# Fitting a minibinder to a ferritin-like protein

A protein surface that mixes hydrophobic and charged side chains poses a double problem: a binder must cover the greasy patches without stranding polar groups away from water. The largely helical site studied here, on a ferritin-like domain-containing protein from Burkholderiales, was such a surface.

Target sequence: MAAENQAVRRRQVYAGYQGKENPTEKDRIVHFMQMYRSTEHFNATFILPWIEVSPSEAVRGGLRIVQAREGVHARMMRERLRELGETTFVDVSEERKATQIPFFASPVRSDLEKMDMLVHIFDDLDDFFEPLTTLIDTIKEDLQTREMLRTILEDEYATVKWFLFIHKELSSGSV

Starting minibinder, 74 residues: MLPKSFKKIIRENVERFKELLKKFAKKYGEPDLLELAKYEEETLVEVIDEYIKERGPDSYFAYYIIEIIYVLAV

All structures and binding outcomes described here were computed, not measured. Each design made one edit to the parent, meaning the best binder up to that point.

## 1. Phenylalanine in place of Tyr63

Tyr63, on binder helix 4, lay against target Met35 and Val90 and hydrogen-bonded to target Ser38. If phenylalanine took its place, binding was predicted to be better, and the edit was carried forward.

The ring kept Met35 but gave up the hydrogen bond, while binder Tyr60 traded a contact with target Tyr14 for a hydrogen bond to target Gln18. Perhaps the hydroxyl at position 63 had not repaid the cost of leaving water.

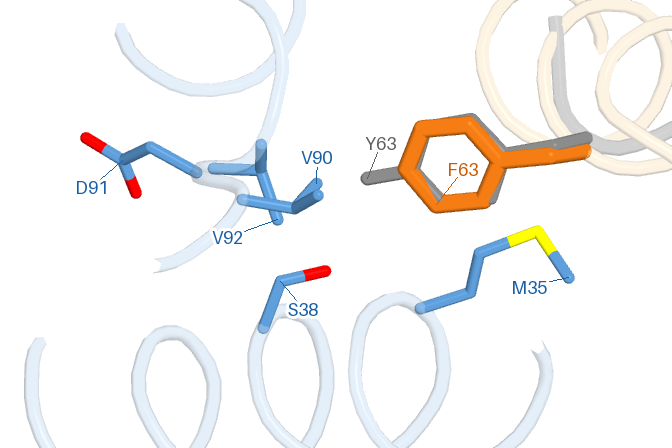
Phenylalanine (new side chain, orange) in place of Tyr63 (old side chain, gray), with target Met35, Ser38 and Val90 (blue). Only one of the repeated predictions is pictured each time, with dashes for its possible hydrogen bonds; the description keeps to bonds found in a majority of the models.

## 2. Tryptophan in place of Glu67

Glu67, also on binder helix 4, hydrogen-bonded to the backbone and side chain of target Ser93 and formed a salt bridge with target Arg96. With tryptophan there, predicted binding came out far weaker than for the parent, which was retained.

The variant could not be placed reliably, so its contacts were unknown. A bulky, neutral indole presumably could not replace a carboxylate that both accepted hydrogen bonds and paired with a charge.

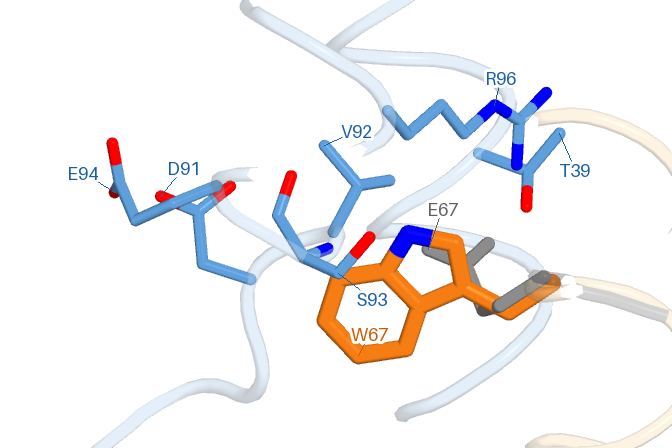
Tryptophan in place of Glu67, laid onto the parent's pose, with target Val92, Ser93 and Arg96.

## 3. Alanine in place of Leu20

Leu20, on binder helix 1, only grazed target Glu95. In the alanine variant, modelled recognition of the target was poorer, and the edit was dropped.

Alanine made no lasting contact, and the binder adopted a different pose. Leucine may have supported the binder's own packing, holding other interface residues in position.

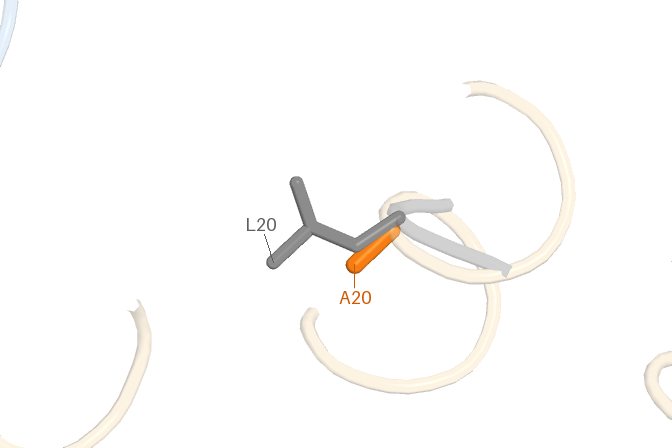
Alanine in place of Leu20, with the parent laid onto the variant's pose and no target residue close enough to draw.

## 4. Lysine in place of Tyr60

Tyr60, on binder helix 4, rested against target Gln18 and His31, hydrogen-bonding to the former. The lysine variant was predicted to bind more tightly than the parent and succeeded it.

Lysine found no steady partner, the pose shifted, and binder Asp58 lost its backbone hydrogen bond to target His31. These contacts did not explain the gain.

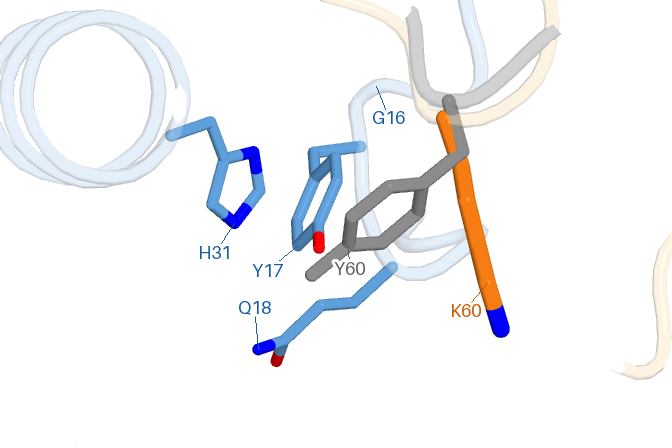
Lysine in place of Tyr60, with target Tyr17, Gln18 and His31.

## 5. Tryptophan in place of Phe6

Phe6, early in binder helix 1, nestled against target Ile121 and Phe128. When the tryptophan variant was examined, the result was a predicted loss of binding, so phenylalanine stayed.

Tryptophan held neither partner. The binder shifted, its Met1 and Pro3 took up contacts with that patch, and its Ser5 lost a hydrogen bond to the target Ile121 backbone. The larger ring probably did not fit.

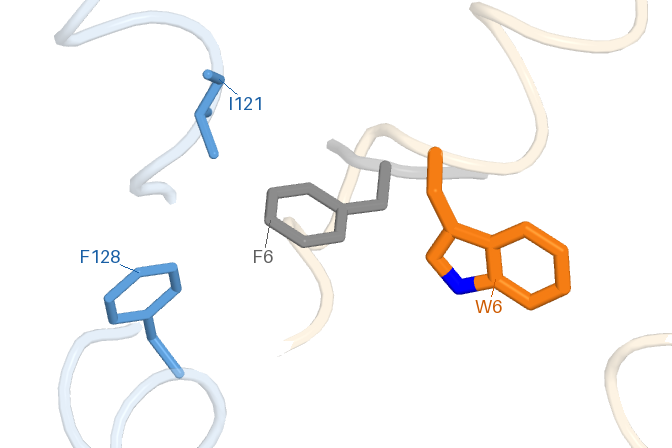
Tryptophan in place of Phe6, with target Ile121 and Phe128.

## 6. Isoleucine in place of Tyr70

Tyr70, on binder helix 4, spanned target Arg96 and Ile121. Isoleucine rendered the binder less potent in predicted binding and was not kept.

It touched Arg96 alone. The binder moved, gaining contacts around target Glu130 and Thr134 but losing packing against target Val90 and Val92. A shorter, branched side chain apparently lacked the ring's reach.

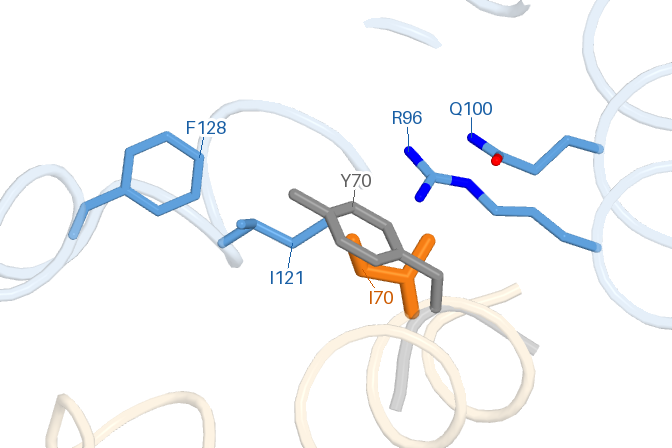
Isoleucine in place of Tyr70, with target Arg96, Gln100 and Ile121.

## 7. Isoleucine in place of Ser5

Ser5, on binder helix 1, hydrogen-bonded to the backbone of target His120 and Ile121 and touched target Asp123. If isoleucine stood there, binding was expected to be far poorer, and the parent remained.

Isoleucine touched only His120 in a shifted pose, and binder Ala73 left target Ile121. The likely cause was exchanging a small hydroxyl-bearing group for a bulkier one unable to hydrogen-bond.

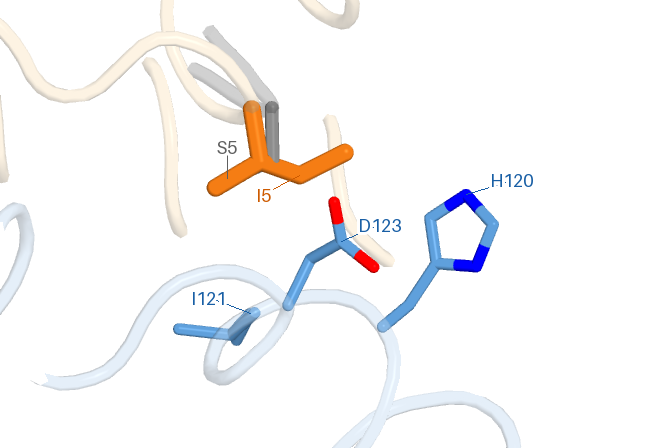
Isoleucine in place of Ser5, with target His120, Ile121 and Asp123.

## 8. Aspartate in place of Ser59

Ser59, in the binder loop before helix 4, just brushed target Met35. With aspartate, computed binding came out about equal to the parent's, and the edit was not adopted.

Aspartate skimmed target Gly16, Tyr17 and Met35. The position seemed peripheral enough to accept a charge without benefiting from it.

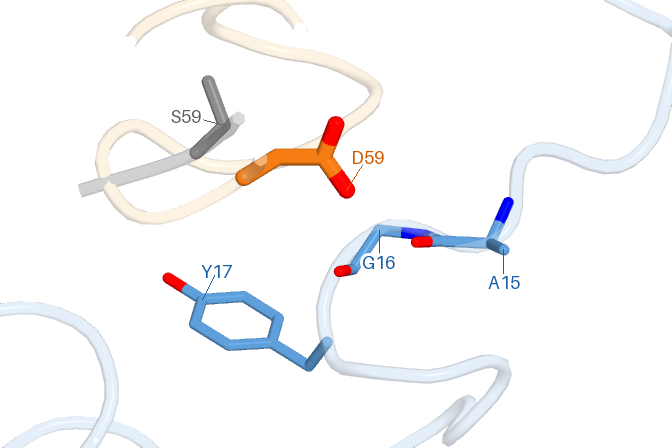
Aspartate in place of Ser59, with target Ala15, Gly16 and Tyr17.

## 9. Valine in place of Leu2

Leu2, in the binder's N-terminal loop, made marginal contact with target Asp127. In the valine variant, predicted recognition was intact but no better, so leucine stayed.

Valine had no persistent target contact. Shortening a hydrophobic side chain that was scarcely engaged probably sacrificed little.

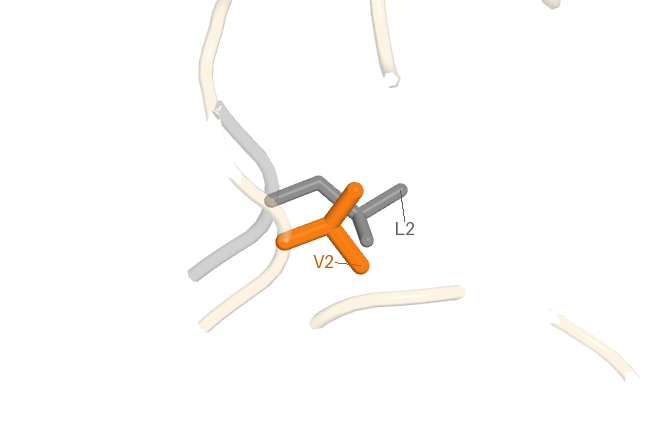
Valine in place of Leu2, with no target residue close enough to draw.

## 10. Tryptophan in place of Pro57

Pro57, in the binder loop before helix 4, leaned on target Pro131. The tryptophan variant was modelled as a tighter binder and became the parent.

Tryptophan kept Pro131 and also reached target Phe32. Binder Asp58 gained packing against target Arg28, although binder Phe6 lost touch with target Ile121. The broad indole probably helped by covering hydrophobic surface beyond proline's reach.

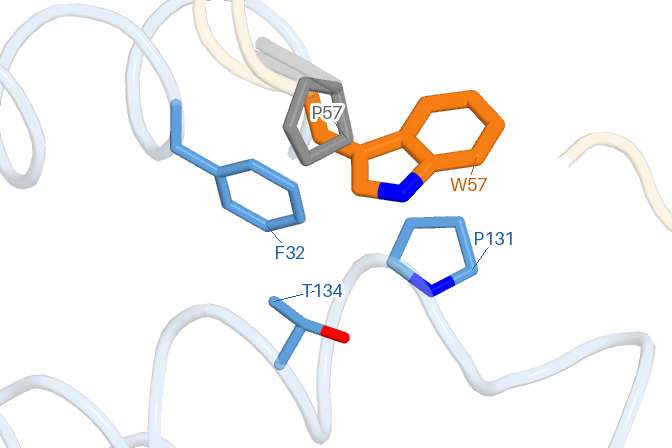
Tryptophan in place of Pro57, with target Phe32, Pro131 and Thr134.

## 11. Proline in place of Phe24

Phe24, on binder helix 1, lay across target Ser93 and Glu95. For the proline variant, the predicted result was a large loss of binding relative to the parent, and the edit was discarded.

Proline made no stable contact, and the pose shifted. Binder Lys27 lost its salt bridge to target Glu95, and binder Tyr28 lost its hold on target Ser93 and Glu94. Removing the ring probably hurt, and proline, lacking a backbone NH, may also have distorted the helix.

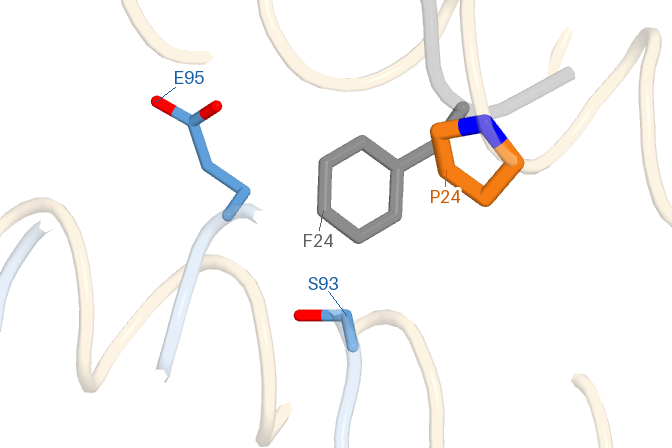
Proline in place of Phe24, with target Ser93 and Glu95.

## 12. Tyrosine in place of Arg55

Arg55, in the loop after binder helix 3, had no regular partner on the target. Tyrosine rendered predicted binding weaker, so arginine was retained.

Tyrosine hydrogen-bonded to the backbone of target Arg11 and met target Tyr14, and further contacts formed elsewhere. In the shifted pose, however, binder Pro3 and Phe6 both left target Phe128. The new contacts apparently came at the expense of more valuable ones.

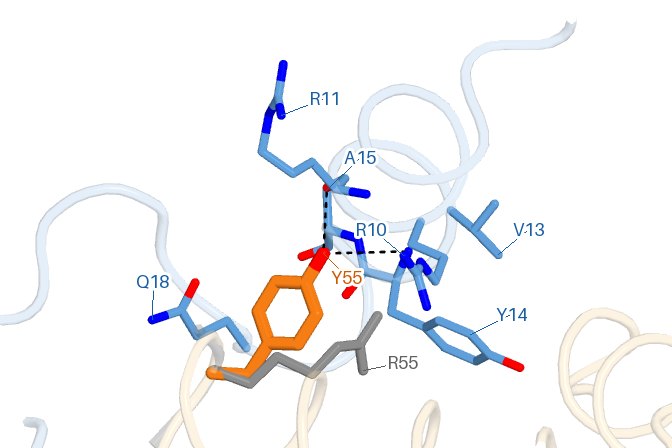
Tyrosine in place of Arg55, with target Arg10, Arg11 and Tyr14.

## 13. Aspartate in place of Glu12

Glu12, on binder helix 1, lightly touched target His120. If aspartate replaced it, binding was expected to be comparable, and the parent was unchanged.

The shorter acid made no steady contact, while binder Phe6 regained target Ile121. The glancing touch on His120 had probably contributed little.

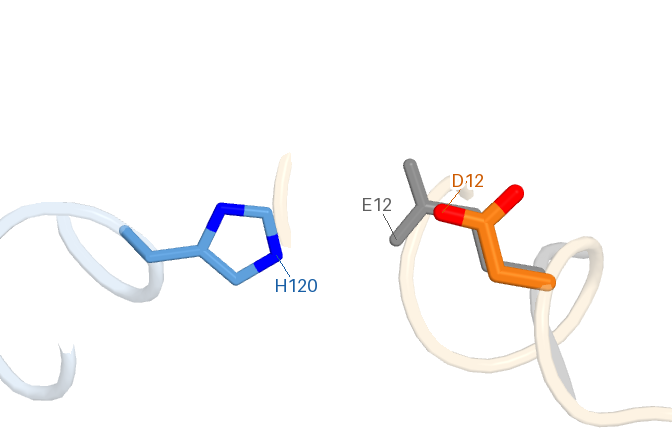
Aspartate in place of Glu12, with target His120.

## 14. Leucine in place of Glu54

Glu54, on binder helix 3, did not consistently touch the target. With leucine, modelled binding came out level with the parent's, and the edit was left behind.

Leucine was equally unengaged, which likely explained the tolerance. Binder Phe6 and Tyr70 picked up target Ile121 and Gln100, respectively, without evident benefit.

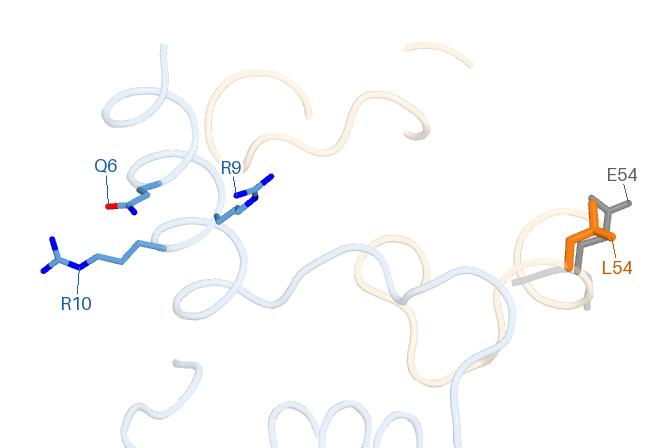
Leucine in place of Glu54, with target Gln6, Arg9 and Arg10.

## 15. Glutamate in place of Leu2

This edit returned to binder Leu2, at the fringe of target Asp127. In the glutamate variant, predicted recognition was far poorer, and the parent stood.

Glutamate found no lasting partner. The binder shifted and gained contacts elsewhere, but its Pro3 left target Asp127 and Phe128, and its Lys4 lost a backbone hydrogen bond to that aspartate. Since valine had been tolerated, repulsion between the two acids was a likelier cause than the loss of leucine itself.

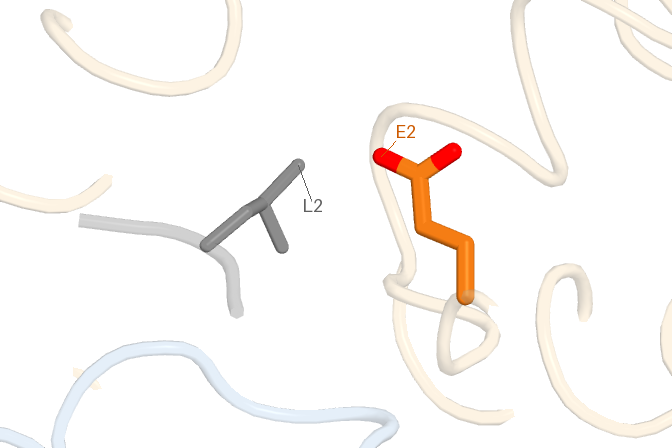
Glutamate in place of Leu2, with the parent laid onto the variant's pose and no target residue close enough to draw.

## 16. Valine in place of Phe24

Binder Phe24, whose ring covered target Ser93 and Glu95, was next changed to valine. The variant was predicted to bind far more loosely than the parent and was set aside.

Valine engaged neither residue, and binder Tyr28 lost its contacts with target Ser93, Glu94 and Glu95. Valine has a normal backbone NH, so the loss it shared with proline pointed to the missing ring, which may also have positioned Tyr28.

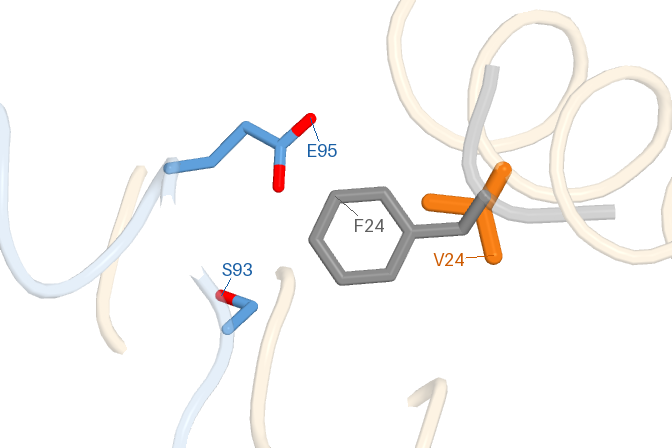
Valine in place of Phe24, with target Ser93 and Glu95.

## 17. Glycine in place of Asp58

Asp58, in the binder loop before helix 4, sat against target Arg28, His31 and Phe32. When binding was computed for the glycine variant, the result was parity with the parent, so aspartate stayed.

Glycine only brushed the target. The pose shifted, binder Pro3 and Tyr28 lost contacts, and binder Tyr70 gained target Gln100. The contacts left it unclear why these losses were tolerated.

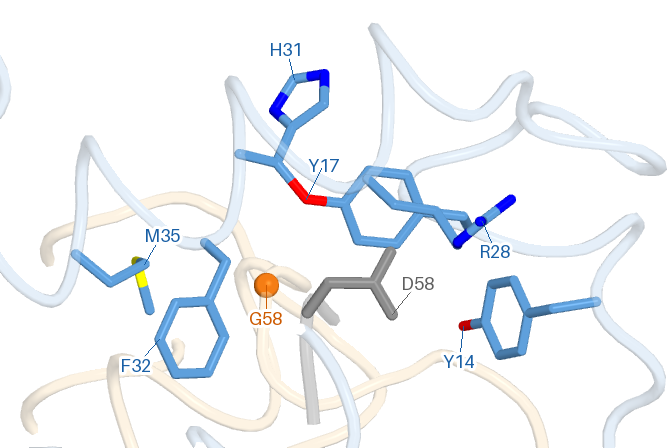
Glycine in place of Asp58, with target Arg28, His31 and Phe32.

## What this target wanted from a binder

The best overall was design 10, carrying phenylalanine in place of Tyr63, lysine in place of Tyr60 and tryptophan in place of Pro57. It was predicted to bind far better than the starting binder, with a confidently modelled interface.

Final sequence: MLPKSFKKIIRENVERFKELLKKFAKKYGEPDLLELAKYEEETLVEVIDEYIKERGWDSKFAFYIIEIIYVLAV

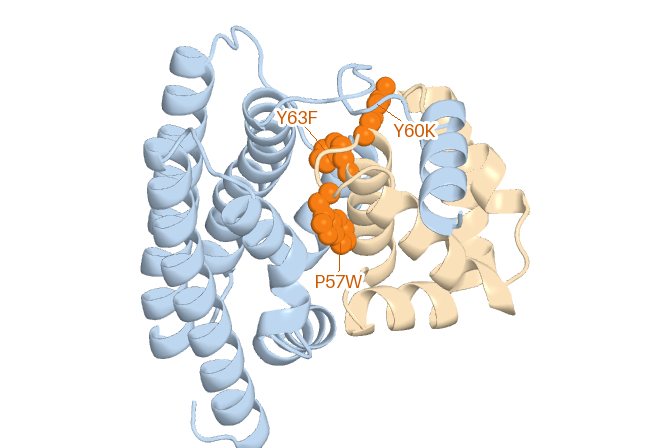
The final complex, with the target pale blue, the binder pale orange and the edited side chains Trp57, Lys60 and Phe63 as orange spheres.

The predictions favored aromatic side chains matched to their sites. On the binder, these were tryptophan at 57 against target Phe32 and Pro131, phenylalanine at 63 against target Met35 and Val90, phenylalanine at 6 against target Phe128, phenylalanine at 24 over target Ser93 and Glu95, and tyrosine at 70 reaching target Arg96 and Ile121.

They also favored two polar anchors on the binder: a small hydroxyl-bearing residue at 5 for the target Ile121 backbone, and a carboxylate at 67 for target Ser93 and Arg96. Binder Lys23 and Lys27 paired with target Glu95, though neither was edited. Leucine was preferred to alanine at binder position 20, and lysine to tyrosine at 60, despite little direct contact.

The predictions argued against enlarging binder Phe6, removing the rings at 24 or 70, making either polar anchor hydrophobic, placing an acid at 2 near target Asp127, or adding contacts through position 55 at the cost of those on target Phe128.